Scientist: The target is the t-SNARE coiled-coil homology domain-containing protein from Austropuccinia psidii MF-1.

Target sequence: MSQYSEKTQKTFAELVESHERMKKLTASIDKIVKNLQEGHAQLSKGSEETNQRLDIVFEEQHHIRRDKDCLNQYIKKLFSVYHNMKPQP

Starting minibinder: SSEMIKILKELLKAAKKYLKVLKKQKKTAKKEFKKNPDIISPEEQAELLKLLKQAIKAAERAIEKIEELIEILEEEEEEEDDDDDDDD

Computed backbone of the complex, before any changes:
């Protein structure tokens, strides 16, 4: 903590804030994508093209969740390094 | 700080992938809502697109801050080397 400049500390805090917002937004998006899945099931089977586009949206959401988890892992590692001027007394 | 820069570069990669898929999902969702306007309520359609727009902006801000941190930390390493000239 104290080995980094005030500019670095501020920028790091802004990154963490943006990441927390991304997590919250991803969770909200996931909720609505689940409603898409239900709406898809209620439409008549429709064309093969429509089903494939919806499958793409669902696969995209899976990728978004994995990328969010990957970001979270790197943020945790970054946080540990940033504060690991300790072990600390 | 060299380790932190390496982690930041990996984080940048992951953030760019996240952003790319969000943009694709927004585009795909818009096409689907046009073709199947009854798939979910108009309110949920608007909310999804709004949330995707907001997530894209948040990811873009995160990428900006990651790049800024890399620049700051690389500059600080350079200054450490330069600051410790033997003096006259």
């Amino acid at each position: 903590m104290s080995q980094y400049s005030e500019k670095t500390q501020k920028t790091f805090a802004e990154l963490v804030e943006s990441h927390e917002r991304m997590k919250k937004l991803t969770a909200s998006i996931d909720k609505i994508v689940k409603n898409l899945q239900e709406g898809h099931a209620q439409l008549s089977k429709g064309s093969e093209e429509t089903n494939q586009r919806l499958d793409i949206v669902f696969e995209e959401q899976h990728h978004i969740r994995r990328d969010k988890d990957c970001l979270n892992q790197y943020i945790k590692k970054l946080f540990s390094v940033y504060h690991n001027m300790k072990p600390q007394p | 700080s060299s380790e932190m820069i390496k982690i930041l570069k990996e984080l940048l990669k992951a953030a760019k992938k996240y952003l790319k898929v969000l943009k694709k999902q927004k585009k795909t969702a818009k096409k689907e809502f046009k073709k199947n306007p009854d798939i979910i309520s108009p309110e949920e359609q608007a909310e999804l697109l709004k949330l995707l727009k907001q997530a894209i902006k948040a990811a873009e801000r995160a990428i900006e801050k990651i790049e800024e941190l890399i620049e700051i930390l690389e500059e600080e390493e350079e200054e450490e080397d330069d600051d410790d000239d033997d003096d006259d």

Colleague: All the structures and binding effects here are predicted by computation rather than measured.

Scientist: The first mutant is T28S/L51D. Binder T28 touches target V57 and hydrogen-bonds to E60, while binder L51 lies against target S28 and I29. Does the pair improve predicted binding?

Colleague: Yes, and it becomes the working design. The serine keeps the bond to E60, and the aspartate hydrogen-bonds to target S28 while touching L25 and I29. Giving that hydroxyl a polar partner may help, though the substitutions aren't tested separately.

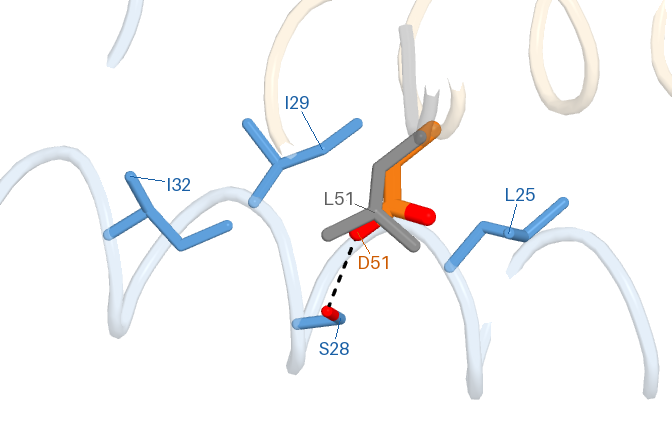
L51D beside target L25, S28, I29 and I32, with the old side chain gray, the new one orange and target residues blue. Throughout, dashed lines are the polar contacts of just the one model drawn; the text goes by what most predictions agree on, which may be fewer bonds.

Scientist: Binder F33 grazes target L36, K35 rests on target R53, and L52 on target I29. Tell me whether F33M/K35Y/L52M affects binding.

Colleague: It doesn't appear to in the prediction, so the working design stands. Each replacement keeps the same partner, suggesting some latitude at these positions.

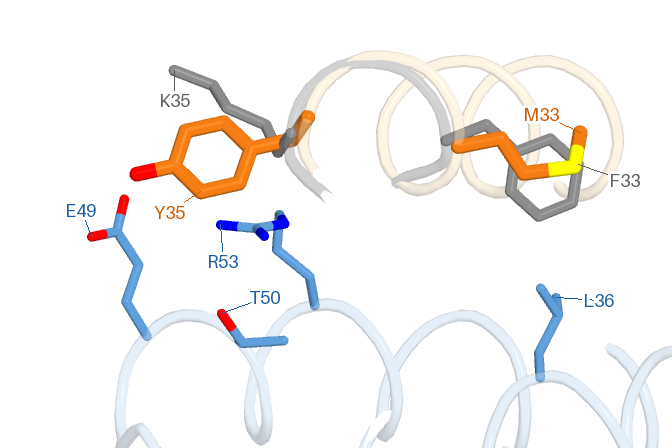
K35Y and F33M with target L36, E49, T50 and R53.

Scientist: Binder E32 forms a salt bridge with target R53 and touches L54. Binder I39 meets target L36, G39 and H40, and E76 brushes target S5 and T8. True or false: E32R/I39V/E76D would cost some binding.

Colleague: True, predicted binding drops, and the mutant is set aside. Arginine keeps L54 but loses the bridge, the valine loses G39, and the aspartate has no stable partner. A positive charge near R53 is a plausible culprit, but all three could contribute.

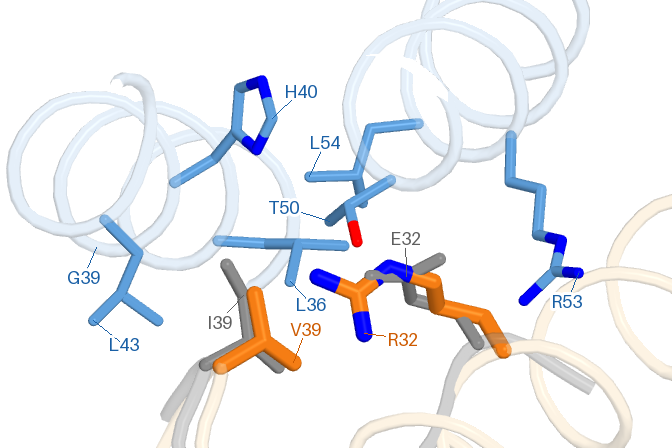
I39V and E32R with target L36, H40, R53 and L54.

Scientist: Binder I40 sits against target N35 and L36, and E68 just reaches target T11. Could you let me know whether I40L/E68S tends to improve or spoil binding?

Colleague: It's predicted to do neither, and isn't kept. Leucine offers similar hydrophobic bulk to the same residues, and the serine's contact is as marginal as the glutamate's.

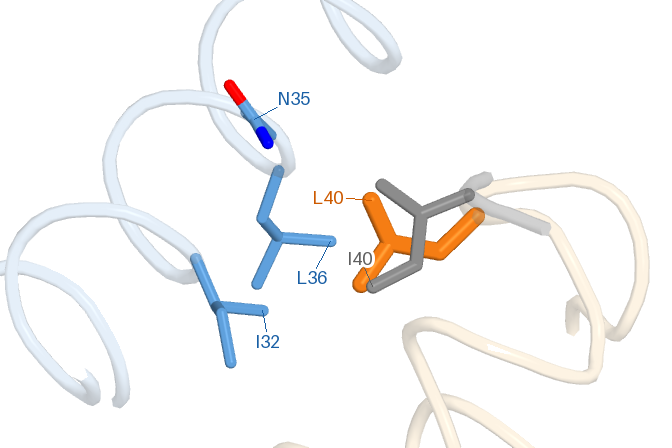
I40L beside target I32, N35 and L36.

Scientist: Binder A14 touches target C70 and L71, while N36, in the binder's loop, skims target L43, T50 and R53. Does A14V/N36D improve binding?

Colleague: Yes, according to the prediction, and both are carried forward. Valine adds target D67 and Y74 to alanine's partners, whereas the aspartate makes no lasting contact. Fuller packing at 14 is the likelier explanation, though the pairing leaves that unproven.

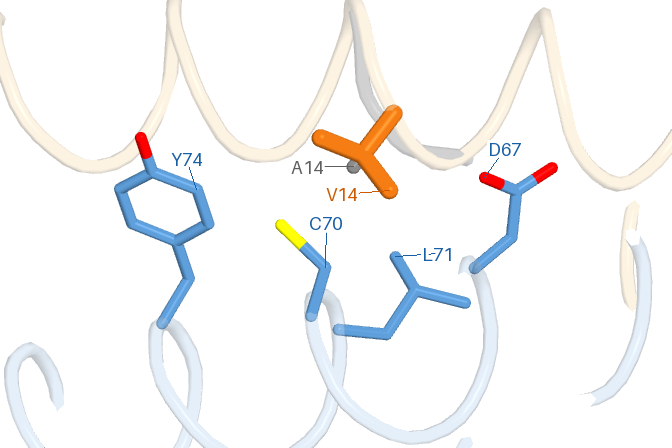
A14V among target D67, C70, L71 and Y74.

Scientist: Binder E32 still bridges to target R53 and touches L54. Tell me whether E32L affects binding.

Colleague: It seems to: modelled binding improves, and L32 joins the working design. The bridge goes, but leucine nestles against target L36 and L54, and binder F33 also settles onto L36. Hydrophobic packing here is apparently worth more than the charge pair.

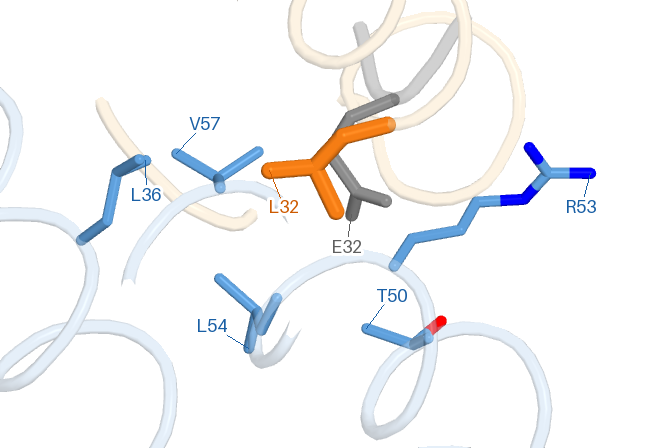
E32L with target L36, R53, L54 and V57.

Scientist: Binder E47 lies against target I32. True or false: E47K would cost some binding.

Colleague: False; predicted binding is retained, with no gain to carry forward. Lysine touches I32 too, so the contact probably uses the side chain's carbon stem, whatever its charge.

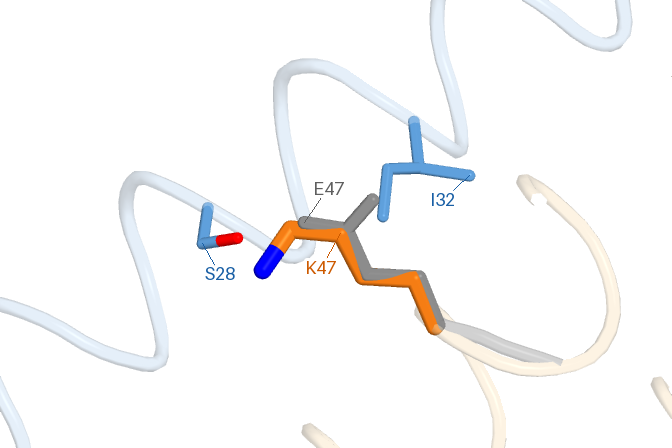
E47K beside target S28 and I32.

Scientist: Binder A59, in the second helix, is in faint contact with target M22. Would A59P tend to improve or spoil binding?

Colleague: It's predicted to spoil it badly, so alanine stays. Proline does pack against M22, but elsewhere binder Y18 loses its backbone hydrogen bond to target D67, and binder F33 and I40 lose contacts. Proline lacks the amide hydrogen a helix needs, so it probably distorts the scaffold.

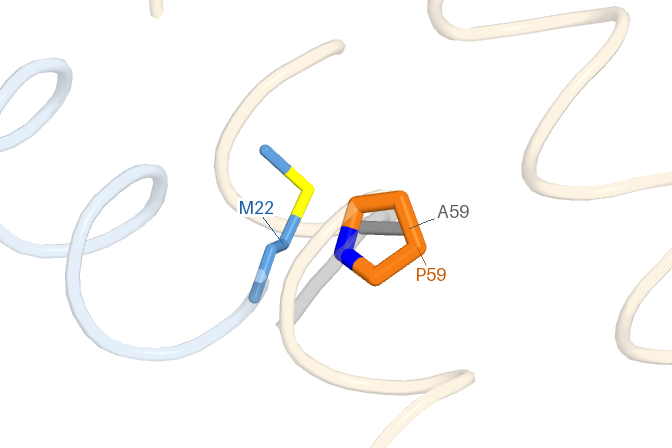
A59P next to target M22.

Scientist: Binder S1 grazes target M85, L48 touches target I29 and I32, and Q54 hydrogen-bonds to target R21 and rests on L25. Does S1N/L48Y/Q54N improve binding?

Colleague: No, it's roughly neutral in the prediction, and isn't adopted. Tyrosine extends to target V33 and L36, but N54 loses the bond to R21, and N1 only brushes target Y4. A gain and a loss may cancel.

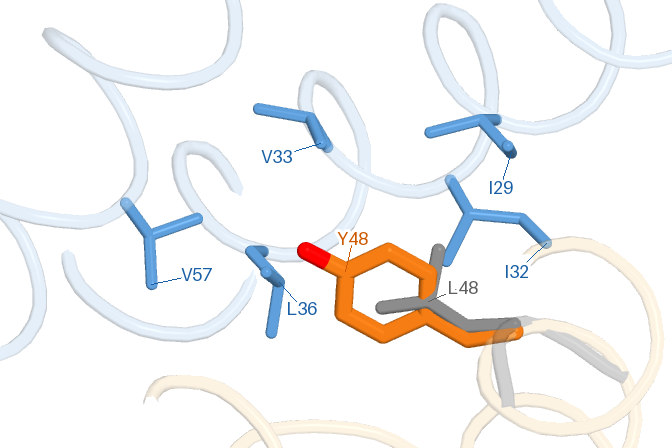
L48Y with target I29, I32, V33 and L36.

Scientist: Binder S1 still grazes target M85, and A55, in the second helix, sits on target L25. Tell me whether S1A/A55P affects binding.

Colleague: It seems to: computed binding weakens sharply, and the mutant is dropped. A1 has no stable contact. Proline touches target L25 and I29, yet binder Y18, F33 and I40 suffer the same losses as with A59P. That resemblance points to helix distortion.

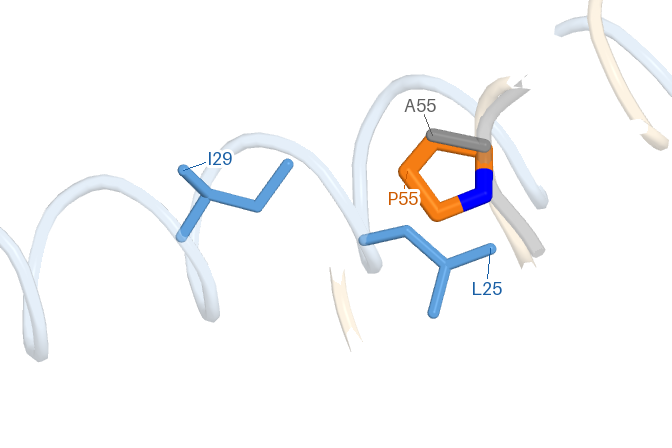
A55P beside target L25 and I29.

Scientist: Binder L32 packs against target L36 and L54, and D36 now touches target T50. True or false: reverting them with L32E/D36N would cost some binding.

Colleague: True, predicted binding falls, so L32 and D36 remain. The bridge to target R53 returns, but position 32 loses target L36, and binder K35 leaves target E49 to sit near the like-charged R53. This fits the earlier preference for leucine, though D36N may contribute.

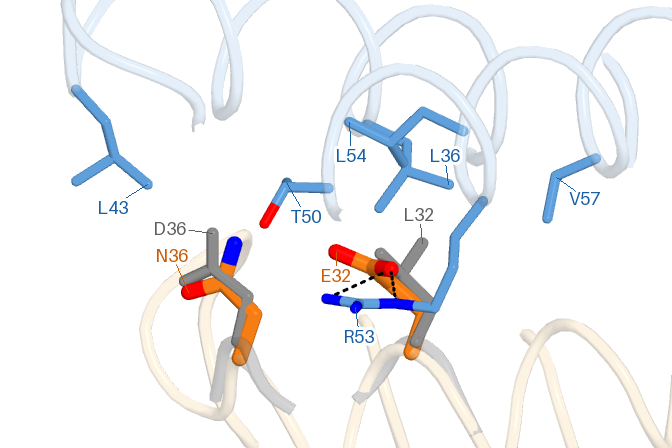
L32E and D36N with target L36, T50, R53 and L54.

Scientist: Binder A15 and K24 lightly touch target L71 and E60 respectively, and E44 hydrogen-bonds to target N35. I'd like to know whether A15S/K24R/E44S tends to improve or spoil binding.

Colleague: Neither, by the prediction, so nothing changes. S15 still skims L71, arginine leans more on E60, and S44 gives up N35 and only grazes target I32. The bond to N35 looks dispensable.

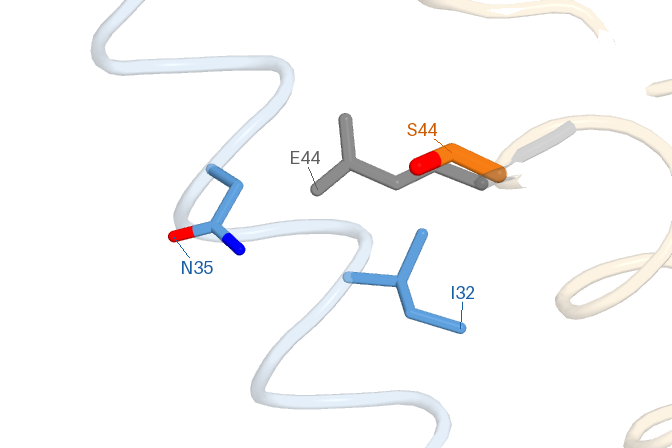
E44S near target I32 and N35.

Scientist: Binder A15, in the first helix, skims target L71, and L69 packs against target T8, T11 and F12. Does A15P/L69V improve binding?

Colleague: No, predicted binding is far worse, and the mutant is discarded. There's no reliable bound arrangement, so contacts can't explain it. Proline may disrupt the helix where serine was tolerated, and the shorter valine may weaken packing too.

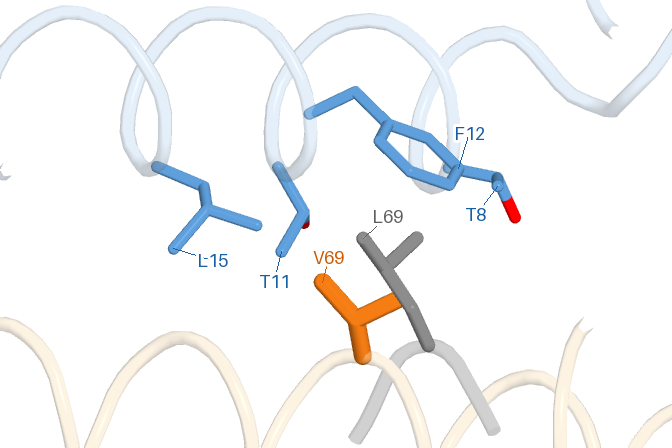
L69V with target T8, T11, F12 and L15.

Scientist: Binder Q25 hydrogen-bonds to target Q61 and the backbone of V57, and touches E60 and I64. Tell me whether Q25F affects binding.

Colleague: It seems to: predicted binding weakens, so glutamine stays. The ring reaches further, to target I29 and V33, but can make neither hydrogen bond. Extra hydrophobic contact apparently doesn't repay leaving those polar groups without their partner.

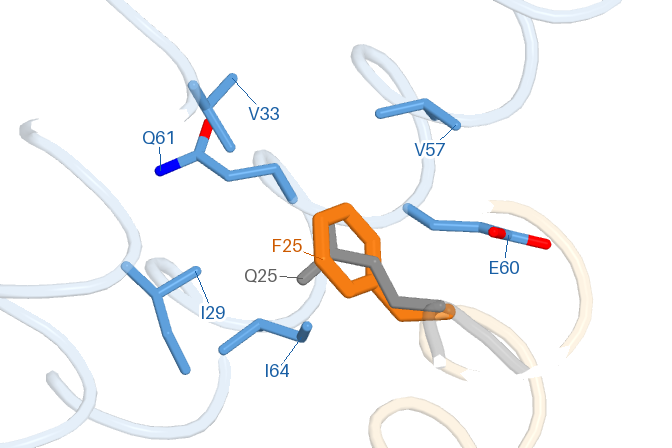
Q25F among target I29, V33, V57, E60, Q61 and I64.

Scientist: Binder L11 packs against target L71, Y74 and I75. Binder E44 hydrogen-bonds to target N35, and Q54 to target R21 while touching L25. True or false: L11Y/E44N/Q54E would cost some binding.

Colleague: False; it gains predicted binding and becomes the working design. Tyrosine keeps leucine's partners, adds target L15 and hydrogen-bonds to H19. E54 forms a salt bridge with R21, while N44 loses N35. The tyrosine and the bridge are both plausible sources of the gain, but neither is isolated.

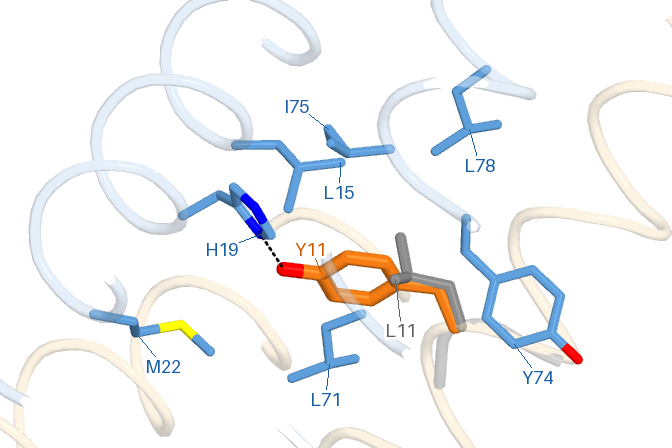
L11Y among target L15, H19, L71, Y74 and I75.

Scientist: Binder V21 touches target E60, H63 and I64, and E47 touches target I32. Would V21N/E47K tend to improve or spoil binding?

Colleague: It's expected to do neither, and isn't kept. Lysine holds I32 as before. Asparagine keeps I64 and trades its other contacts for a hydrogen bond to target D67, perhaps an even exchange.

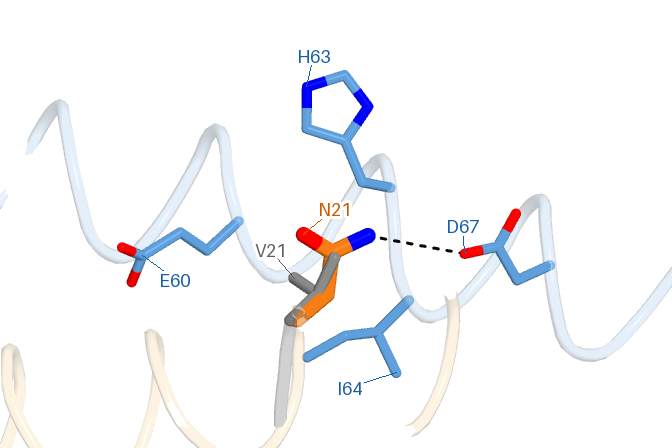
V21N with target E60, H63, I64 and D67.

Scientist: Which design comes out best overall?

Colleague: The one carrying L11Y/A14V/T28S/E32L/N36D/E44N/L51D/Q54E. It's predicted to bind far better than the start, with a confidently modelled interface.

Final sequence: SSEMIKILKEYLKVAKKYLKVLKKQKKSAKKLFKKDPDIISPENQAELLKDLKEAIKAAERAIEKIEELIEILEEEEEEEDDDDDDDD

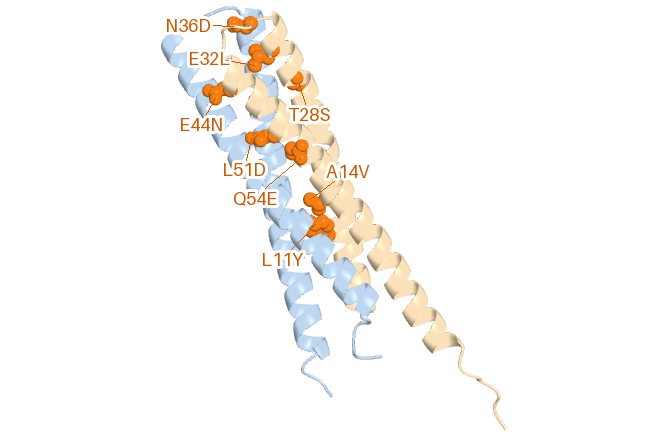
The final complex, with the target pale blue, the binder pale orange and side chains that differ from the start as orange spheres.

Scientist: So what does this target want from a binder?

Colleague: The predictions favor intact helices with hydrophobic packing along their length. Binder Y11, V14 and Y18 gather around target L71, with Y11 and Y18 also hydrogen-bonding to target H19 and T26 respectively. Leucine suits binder position 32, beside target L54. Binder L48 and L52 cover target I29, and L69 covers target F12 and L15, though none was changed alone.

They also favor polar side chains with well-placed partners, most clearly binder Q25 at target V57 and Q61. Binder S28, D51 and E54 pair with target E60, S28 and R21 respectively, but each arrived with other substitutions. Binder positions 44 and 47 look permissive.

They disfavor proline within the helices, a charged residue at 32, and trading Q25's hydrogen bonds for aromatic bulk.